# Antibody variants against a bacterial sulfite reductase gamma subunit-like protein

The target is a bacterial protein annotated as dissimilatory siroheme-sulfite reductase, gamma subunit-like; the sequence used may be a single domain of it.

Target sequence: MGYTIVALKEKIMEMYPEITQHGISVGLTFDEEKNAYIVKFEKGGQELITHLEKKDADDCMNNIKCVYLGVQVGQFIKNFQERK

Starting antibody Fv: VH: QVQLVESGGGVVRPGRSLRLSCAASGFTFSSYAMNWVRQAPGKGLEWVAYISSDGSEKVYRDSVKGRFTISRDDSKNTLYLQMNSLRTEDTAVYYCAREYSLLGQVLGDYVDMGVWGLGTTVTVSS VL: DIVMTQSPLSLSVTPGEPASISCRSSQSLQSSRGHIFLDWYLQKPGHSPQLLIYLDGLRASGVPDRFSGSGSGTEYTLKISRVEAEDVGVYYCMQILEYPLTFGQGTKLEIK

Co-folded model of the target and the binder:
């Protein structure tokens, strides 16, 4: 594994600037059994937990493809806007 | 008080094994990623290995891969380094180090080393 | 592996004067958002290392504000605005962008 978990977190924040714009916290933990990063979005006592497969994370860090979390980020933001 | 205390160092001949322990106290051990860092006599710091907070990710420097195993036992608040097939170039003081927690948060793992143990000396010589 | 190169390797400073320690990386440690994947550590004589500066030049808890970190691209600097006797020791930079985590070779700071 070449990059650190904090470097991946920073890459996610770069790709989805709306995370910071909406005051959302992001946490990462690697799950070896699933070979995936467990991605936790949190704001105001609410959270969304999803996963990012290591292959997809590696592709993102290597500037190959970086779109895997867009739907999840978008859904989390909608949930916090207090309109359904 | 947050504290890390290493033990298990000693003098051994090349090819032998040692197991280092790092006893943690004063914090929730299971919430933190941990590292081993070594320092050869008169030399600088050298990172050895990393283990994530839940123990699922383990990363090693190339020179110790296949010989060293990092592990943790959260029920004993203890980090371990099993060192097999020791070489003279493994001679060093070995430190365990806990990740630095930004604002005391519990989300995710980090690699910064905010709390360091006292060190235990490993000498590998003929 | 990312190579970290420190200069100077030793430094002798009169108490109360500023000091500056440089660290150069073999590749950029800076994100497009301006975050810097670099830590600074101090090892005082006879002691374990301690964290001084981490991500974005932030001071670790309990570190005096006379310590500051800065840099961009591949060049980074630790500054001490007024050196005190308790600042003696060896300073290390360490990159946290990729494994293996790598330290610079160290800069020894002494009081003149």
């Amino acid at each position: 594994m070449g990059y650190t978990i904090v470097a991946l977190k920073e890459k996610i924040m770069e790709m989805y600037p709306e995370i910071t714009q909406h005051g959302i916290s992001v946490g990462l933990t690697f799950d070896e059994e699933k070979n995936a990063y467990i991605v936790k979005f949190e704001k105001g006592g609410q959270e969304l937990i999803t996963h990012l497969e290591k292959k997809d994370a590696d592709d993102c860090m290597n500037n190959i493809k970086c779109v895997y979390l867009g739907v999840q980020v978008g859904q989390f933001i909608k949930n916090f806007q207090e309109r359904k | 008080q947050v504290q890390l205390v290493e033990s298990g160092g000693g003098v051994v001949r090349p090819g032998r094994s040692l197991r280092l322990s790092c006893a943690a106290s004063g914090f929730t051990f299971s919430s933190y990623a941990m590292n081993w860092v070594r320092q050869a006599p008169g030399k600088g710091l050298e990172w050895v290995a990393y283990i994530s907070s839940d123990g699922s990710e383990k990363v090693y420097r190339d020179s110790v891969k296949g010989r060293f195993t990092i592990s943790r036992d959260d029920s004993k608040n203890t980090l371990y380094l099993q060192m097999n097939s020791l070489r003279t170039e493994d001679t060093a003081v070995y430190y365990c180090a806990r990740e630095y927690s930004l604002l005391g948060q519990v989300l995710g793992d980090y690699v910064d080393m905010g709390v360091w143990g006292l060190g235990t000396t490993v000498t590998v010589s003929s | 592996d990312i190579v970290m190169t420190q200069s100077p390797l030793s430094l002798s400073v009169t108490p109360g004067e500023p000091a500056s320690i440089s660290c150069r990386s073999s590749q950029s440690l800076q994100s497009s958002r301006g975050h810097i994947f670099l830590d600074w550590y101090l090892q005082k004589p006879g002691h374990s290392p301690q964290l001084l500066i981490y991500l974005d030049g932030l001071r670790a808890s309990g570190v005096p504000d006379r310590f500051s970190g800065s840099g961009s691209g591949t060049e980074y600097t630790l500054k001490i605005s007024r050196v005190e006797a308790e600042d003696v020791g060896v300073y290390y930079c360490m990159q946290i962008l990729e494994y293996p985590l790598t330290f610079g070779q160290g800069t020894k700071l002494e009081i003149k």

Numbering is sequential along each chain. Antibody residues carry the prefix VH or VL, and unprefixed residues belong to the target. The site comprises the target's N-terminal loop (G2 to T4), a helical surface including V6, A7, E10 and E14, and strands bearing S25 to D31, K40 and E42. VL mainly faces the loop and helix, while VH reaches across to the strands. However plausible, all structures and binding effects described here are computed predictions, not measurements.

Each step mutates the template, meaning the best design so far, beginning with the starting Fv.

## 1. VL L97K

Benchmarked against the template, the VL L97K variant ranks lower for predicted binding. VL L97, in CDR-L3, hydrogen-bonds to target T4 through its backbone. Lysine could in principle do the same, but the variant cannot be placed reliably, so the contacts leave the decline unexplained. Leucine stays.

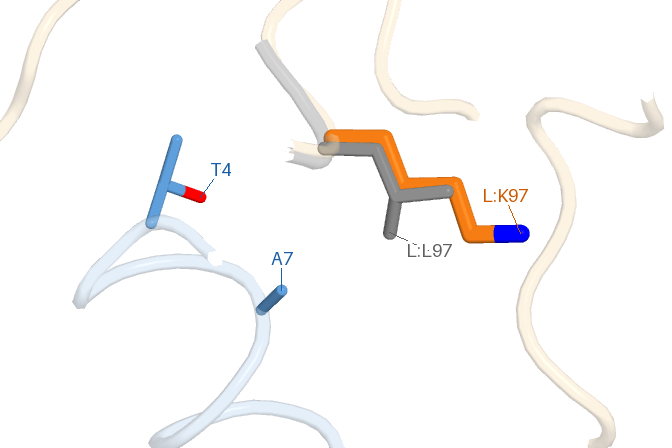
VL L97K beside target T4 and A7, with the old side chain gray, the new one orange and target residues blue. Throughout, dashed lines are the polar contacts of just the one model drawn; the text goes by what most predictions agree on, which may be fewer bonds.

## 2. VL L97H

With VL L97H, the modelled association with the target seems to deteriorate. The backbone bonds to T4 cannot be confirmed in the uncertain complex. Since lysine also fares worse, leucine may help hold the loop in a shape suited to that pairing, and it is retained.

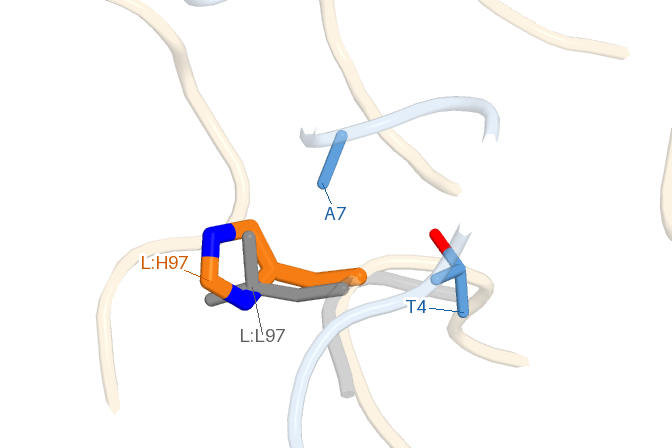
VL L97H with target T4 and A7.

## 3. VH G108Q

All told, the VH G108Q variant is predicted to bind more weakly. VH G108, in CDR-H3, only grazes target G27, L28 and T29, and glutamine has no dependable placement. A side chain may crowd the strand or disfavor a backbone shape that glycine permits. The template is unchanged.

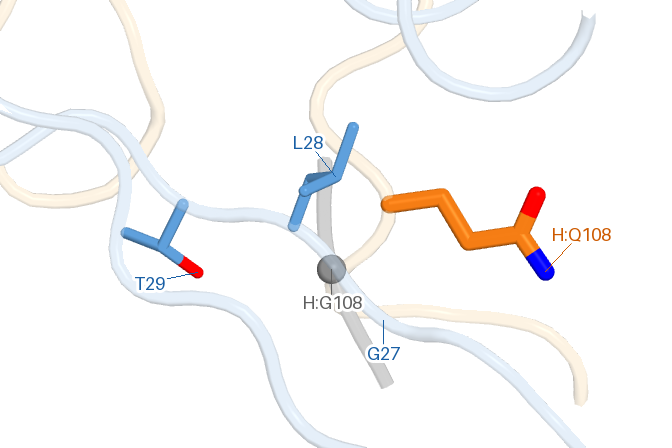
VH G108Q alongside target G27, L28 and T29.

## 4. VH L107H

With VH L107H in place, the antibody is expected to bind less well. VH L107 of CDR-H3 lies against S25, G27, K40 and E42 on the target strands, whereas the histidine's contacts are uncertain. An aliphatic group probably suits the surface over G27 better than a polar ring does. The mutation is dropped.

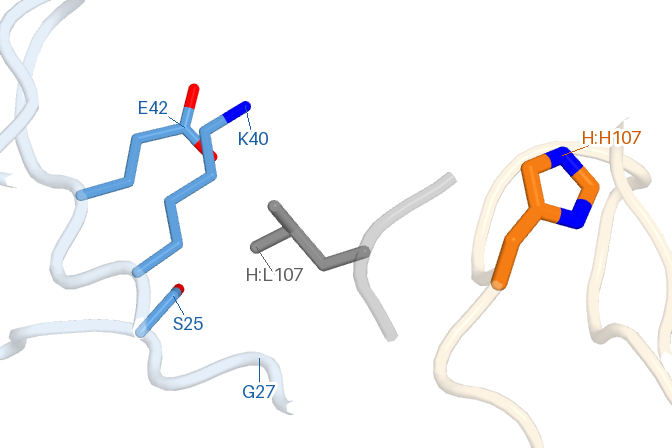
VH L107H, laid onto the template's pose, with target S25, G27, K40 and E42.

## 5. VH L107I

In this model, VH L107I appears to leave the antibody about as good at binding as before. Isoleucine keeps the packing on G27 and E42 but loses S25 and K40, and VH D109 no longer rests on I5. The position seems to tolerate another aliphatic shape, but without a gain the template keeps leucine.

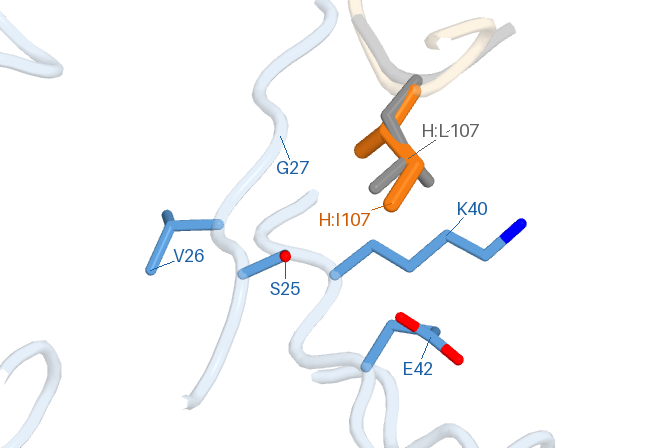
VH L107I with target S25, V26, G27, K40 and E42.

## 6. VL Y99T

Introducing VL Y99T gives a decline in predicted binding. VL Y99, in CDR-L3, covers target M1, Y3 and T4, and its backbone hydrogen-bonds to that of G2. The variant's arrangement is unresolved, but threonine is presumably too small to span the N-terminus as the ring does. Tyrosine remains.

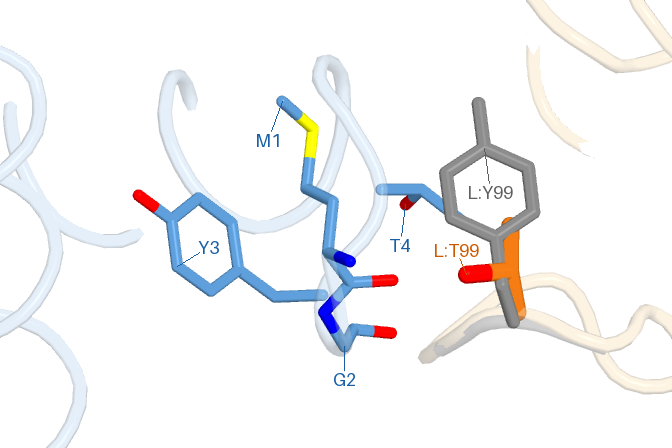
VL Y99T, superimposed on the template's pose, with target M1, G2, Y3 and T4.

## 7. VH D109T

Compared with the template, VH D109T ranks lower for computed binding. VH D109, in CDR-H3, packs against I5 and forms a main-chain hydrogen bond with L28. No trustworthy geometry emerges for threonine, whose branching might disturb that pairing. Aspartate is kept.

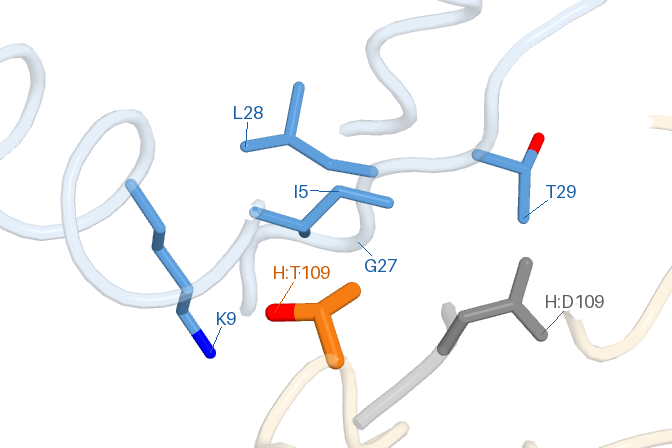
VH D109T near target I5, K9, G27, L28 and T29.

## 8. VH D109Y

With VH D109Y, the predicted association seems to weaken. The model cannot establish whether the contacts with I5 and L28 survive. A large ring may fit poorly between helix and strand, although loss of the negative charge, shared with threonine, could also matter. The template stands.

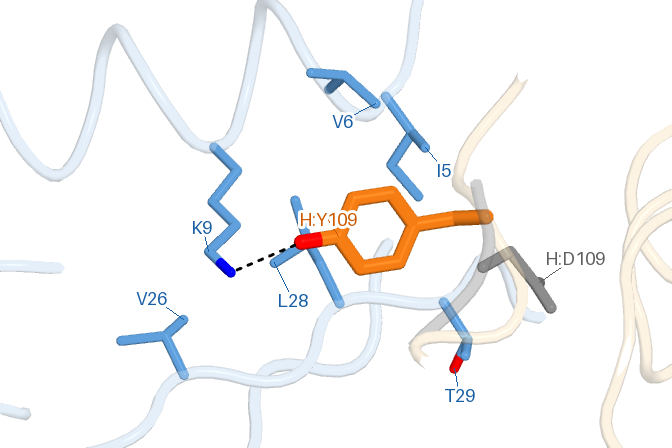
VH D109Y among target I5, V6, K9, V26, L28 and T29.

## 9. VH D109G

Overall, the VH D109G variant is modelled as binding more weakly and is set aside. Glycine removes the side chain beside I5 and may loosen the backbone that pairs with L28, though the complex is too uncertain to show this. Excess bulk alone cannot explain the losses at this position.

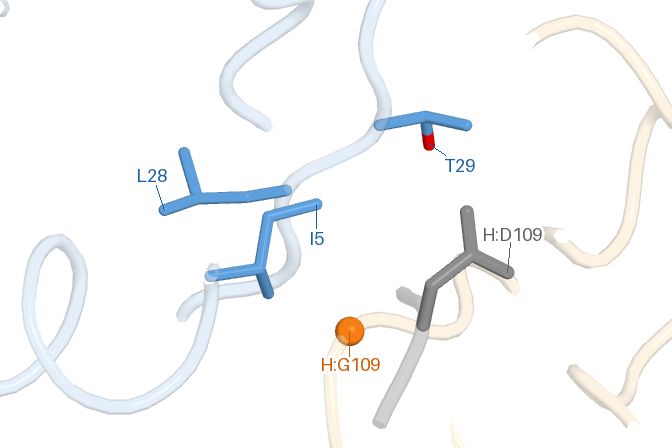
VH D109G with target I5, L28 and T29.

## 10. VL R33N

Carrying VL R33N, the antibody is predicted to bind the target worse. VL R33, in CDR-L1, lies along E10, M13 and E14 and forms a salt bridge with E10. Asparagine is not placed with confidence; being short and neutral, it probably complements this acidic helix less well. Arginine stays.

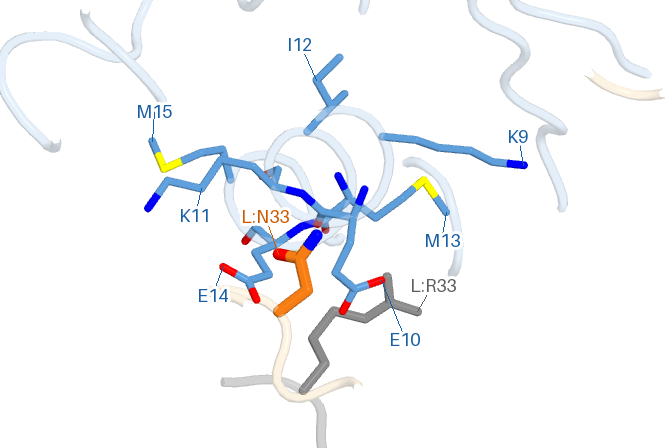
VL R33N, laid onto the template's pose, beside target K9 through M15.

## 11. VL F37T

In the model, VL F37T appears to leave the antibody worse at binding. VL F37 of CDR-L1 sits against V6, A7 and E10, and the variant yields no reliable contacts for comparison. The small hydrophobic patch on the helix likely benefits from broader nonpolar cover than threonine offers. Phenylalanine is retained.

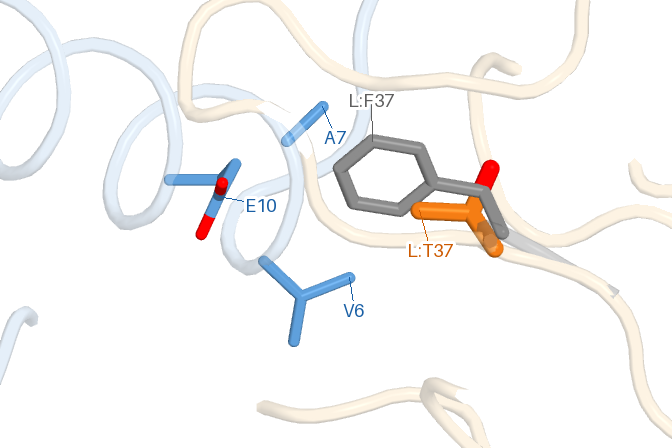
VL F37T, overlaid on the template's pose, with target V6, A7 and E10.

## 12. VL S32D

Introducing VL S32D brings a drop in computed binding. VL S32, in CDR-L1, hydrogen-bonds to E14 through both backbone and side chain. The new geometry is undetermined, but replacing a hydroxyl donor with a carboxylate plausibly repels the glutamate. The mutation is not carried forward.

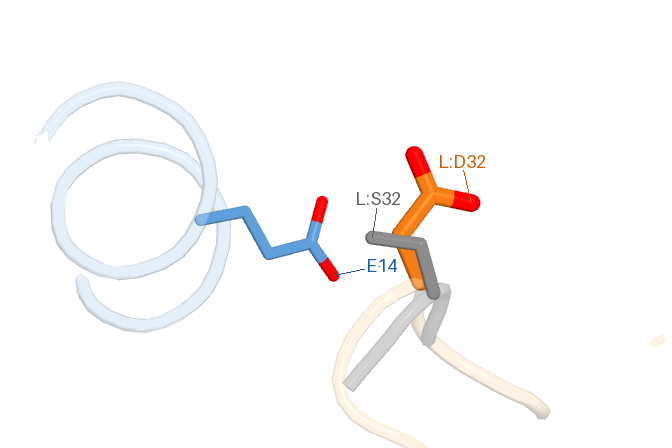
VL S32D next to target E14.

## 13. VL I96E

Set against the template, VL I96E ranks lower for predicted binding. VL I96, in CDR-L3, contacts V6 and makes a backbone hydrogen bond to T4. The variant has no well-defined bound arrangement, but bringing a charge against nonpolar V6 would likely be costly. Isoleucine remains.

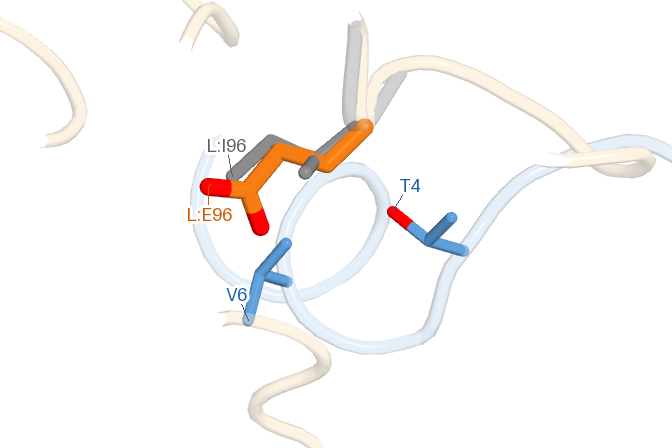
VL I96E, superimposed on the template's pose, with target T4 and V6.

## 14. VH D109W

With VH D109W, the computed association seems to deteriorate. Tryptophan cannot be positioned reliably where aspartate meets I5 and L28. Small, branched and aromatic replacements all fare worse, suggesting that aspartate's shape or charge, perhaps through proximity to target K9, suits the site. It stays in the template.

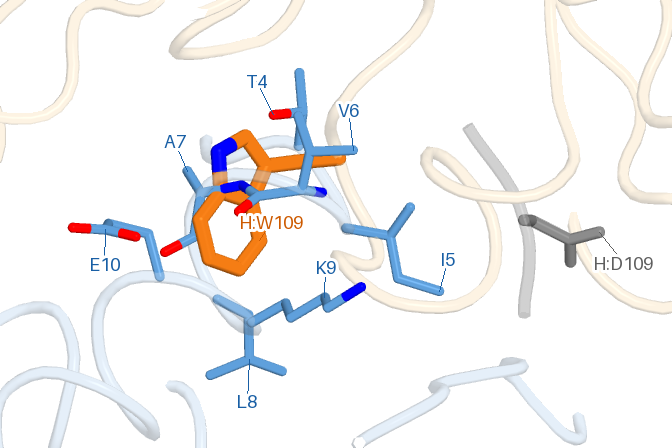
VH D109W, laid onto the template's pose, beside target T4 through E10.

## 15. VH D54F

All told, the VH D54F variant is predicted to bind far more strongly. VH D54, in CDR-H2, merely brushes T29 and F30, whereas phenylalanine packs against T29. Elsewhere, VH L107 loses its contact with E42. The gain may reflect the new packing, the removal of a negative charge near acidic D31 and E32, or both. This variant becomes the template.

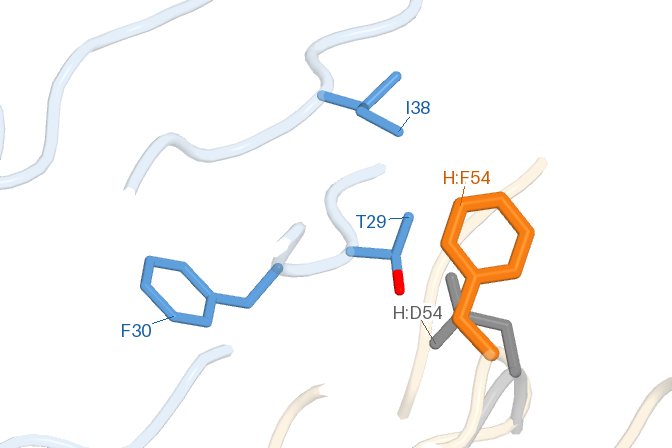
VH D54F with target T29, F30 and I38.

## 16. VL R33N

With VL R33N placed in the new template, the antibody is expected to bind far worse. Here VL R33 forms the salt bridge with E10, packs along M13 and E14 and hydrogen-bonds to T20. The asparagine variant again lacks a credible placement. Arginine's charge and reach appear to matter in both backgrounds, and it is kept.

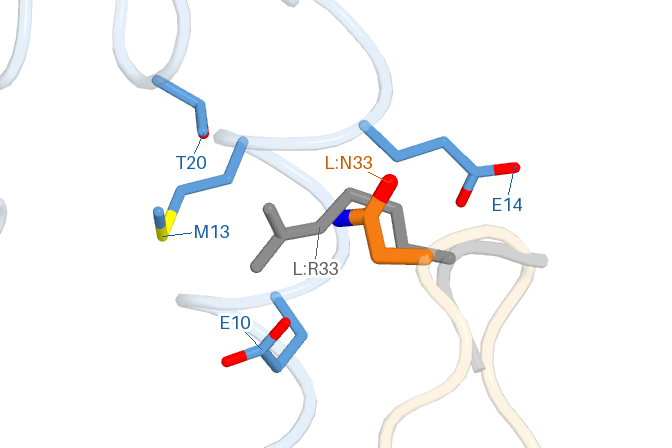
VL R33N with target E10, M13, E14 and T20.

## 17. VH Y110S

In this model, VH Y110S appears to leave the antibody better at binding. VH Y110, in CDR-H3, rests on V6 and hydrogen-bonds to K9, while serine only skims I5 and V6. VH L107 regains E42, and VL R33 loses its bond to T20. These contacts do not readily explain the gain; a smaller residue may let the loop settle more comfortably. The mutation joins VH D54F in the template.

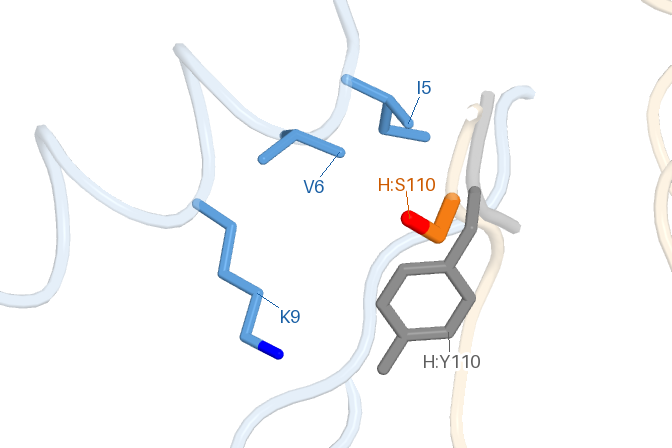
VH Y110S near target I5, V6 and K9.

## 18. VH F54N

Introducing VH F54N gives an improvement in predicted binding. In the template, VH F54 lies against T29 and D31; asparagine instead hydrogen-bonds to the backbone of target F30. VH S56 gains packing on F30 and VL R33 recovers its bond to T20, while VH D109 loses a contact with T29.

An aromatic ring is therefore not required here. A reading that fits all three residues tried is that this strand prefers an uncharged neighbor, especially one able to bond to its backbone. The mutation is adopted.

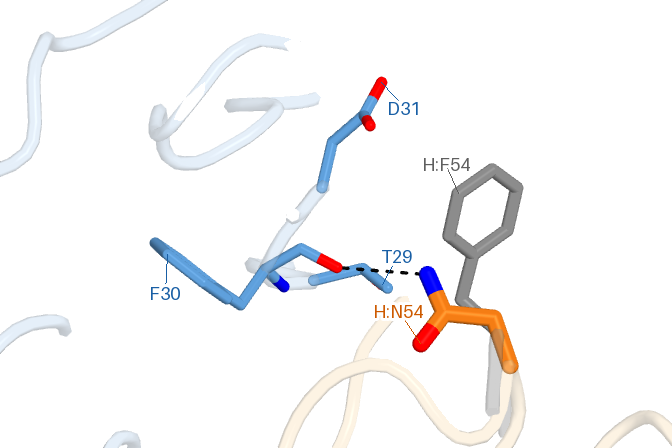
VH F54N alongside target T29, F30 and D31.

## The resulting design

The best design overall is that of step 18. It differs from the starting Fv by VH D54N and VH Y110S, ranks far above it for predicted binding and has a confidently modelled interface.

Final sequence: VH: QVQLVESGGGVVRPGRSLRLSCAASGFTFSSYAMNWVRQAPGKGLEWVAYISSNGSEKVYRDSVKGRFTISRDDSKNTLYLQMNSLRTEDTAVYYCAREYSLLGQVLGDSVDMGVWGLGTTVTVSS VL: DIVMTQSPLSLSVTPGEPASISCRSSQSLQSSRGHIFLDWYLQKPGHSPQLLIYLDGLRASGVPDRFSGSGSGTEYTLKISRVEAEDVGVYYCMQILEYPLTFGQGTKLEIK

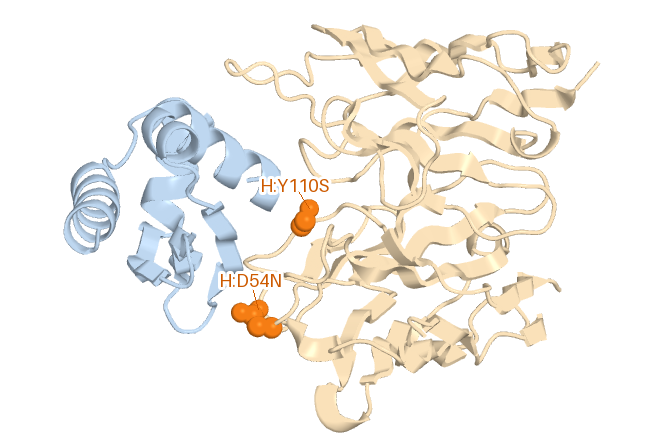
The whole final complex, with the target pale blue, the antibody pale orange and the side chains that differ from the start as orange spheres.

## What the target wants from a binder

At the acidic helix, the predictions favor a long cationic side chain at VL 33 to pair with E10 and a small hydrogen-bond donor at VL 32 facing E14. The nonpolar patch around V6 and the N-terminal loop are best served by aromatic residues at VL 37 and VL 99, and by aliphatic residues at VL 96 and VL 97, whose backbones bond to T4.

Along the strands, they favor leucine or isoleucine at VH 107, glycine at VH 108 and aspartate at VH 109, whose backbone pairs with L28. A neutral amide at VH 54 engages the backbone of F30, and serine is preferred to tyrosine at VH 110 despite making less contact. VH S56, VL S31 and VL H35 also sit in the interface, but their preferences are untested.

The predictions argue against acidic residues at VH 54, VL 32 and VL 96, against shrinking VL R33, VL F37 or VL Y99 to small polar residues, and against lysine or histidine at VL 97 and histidine at VH 107. VH G108 and VH D109 are best left as they are. Because the lower-ranked mutants lack reliable structures, the chemical reasons for their losses remain inferences.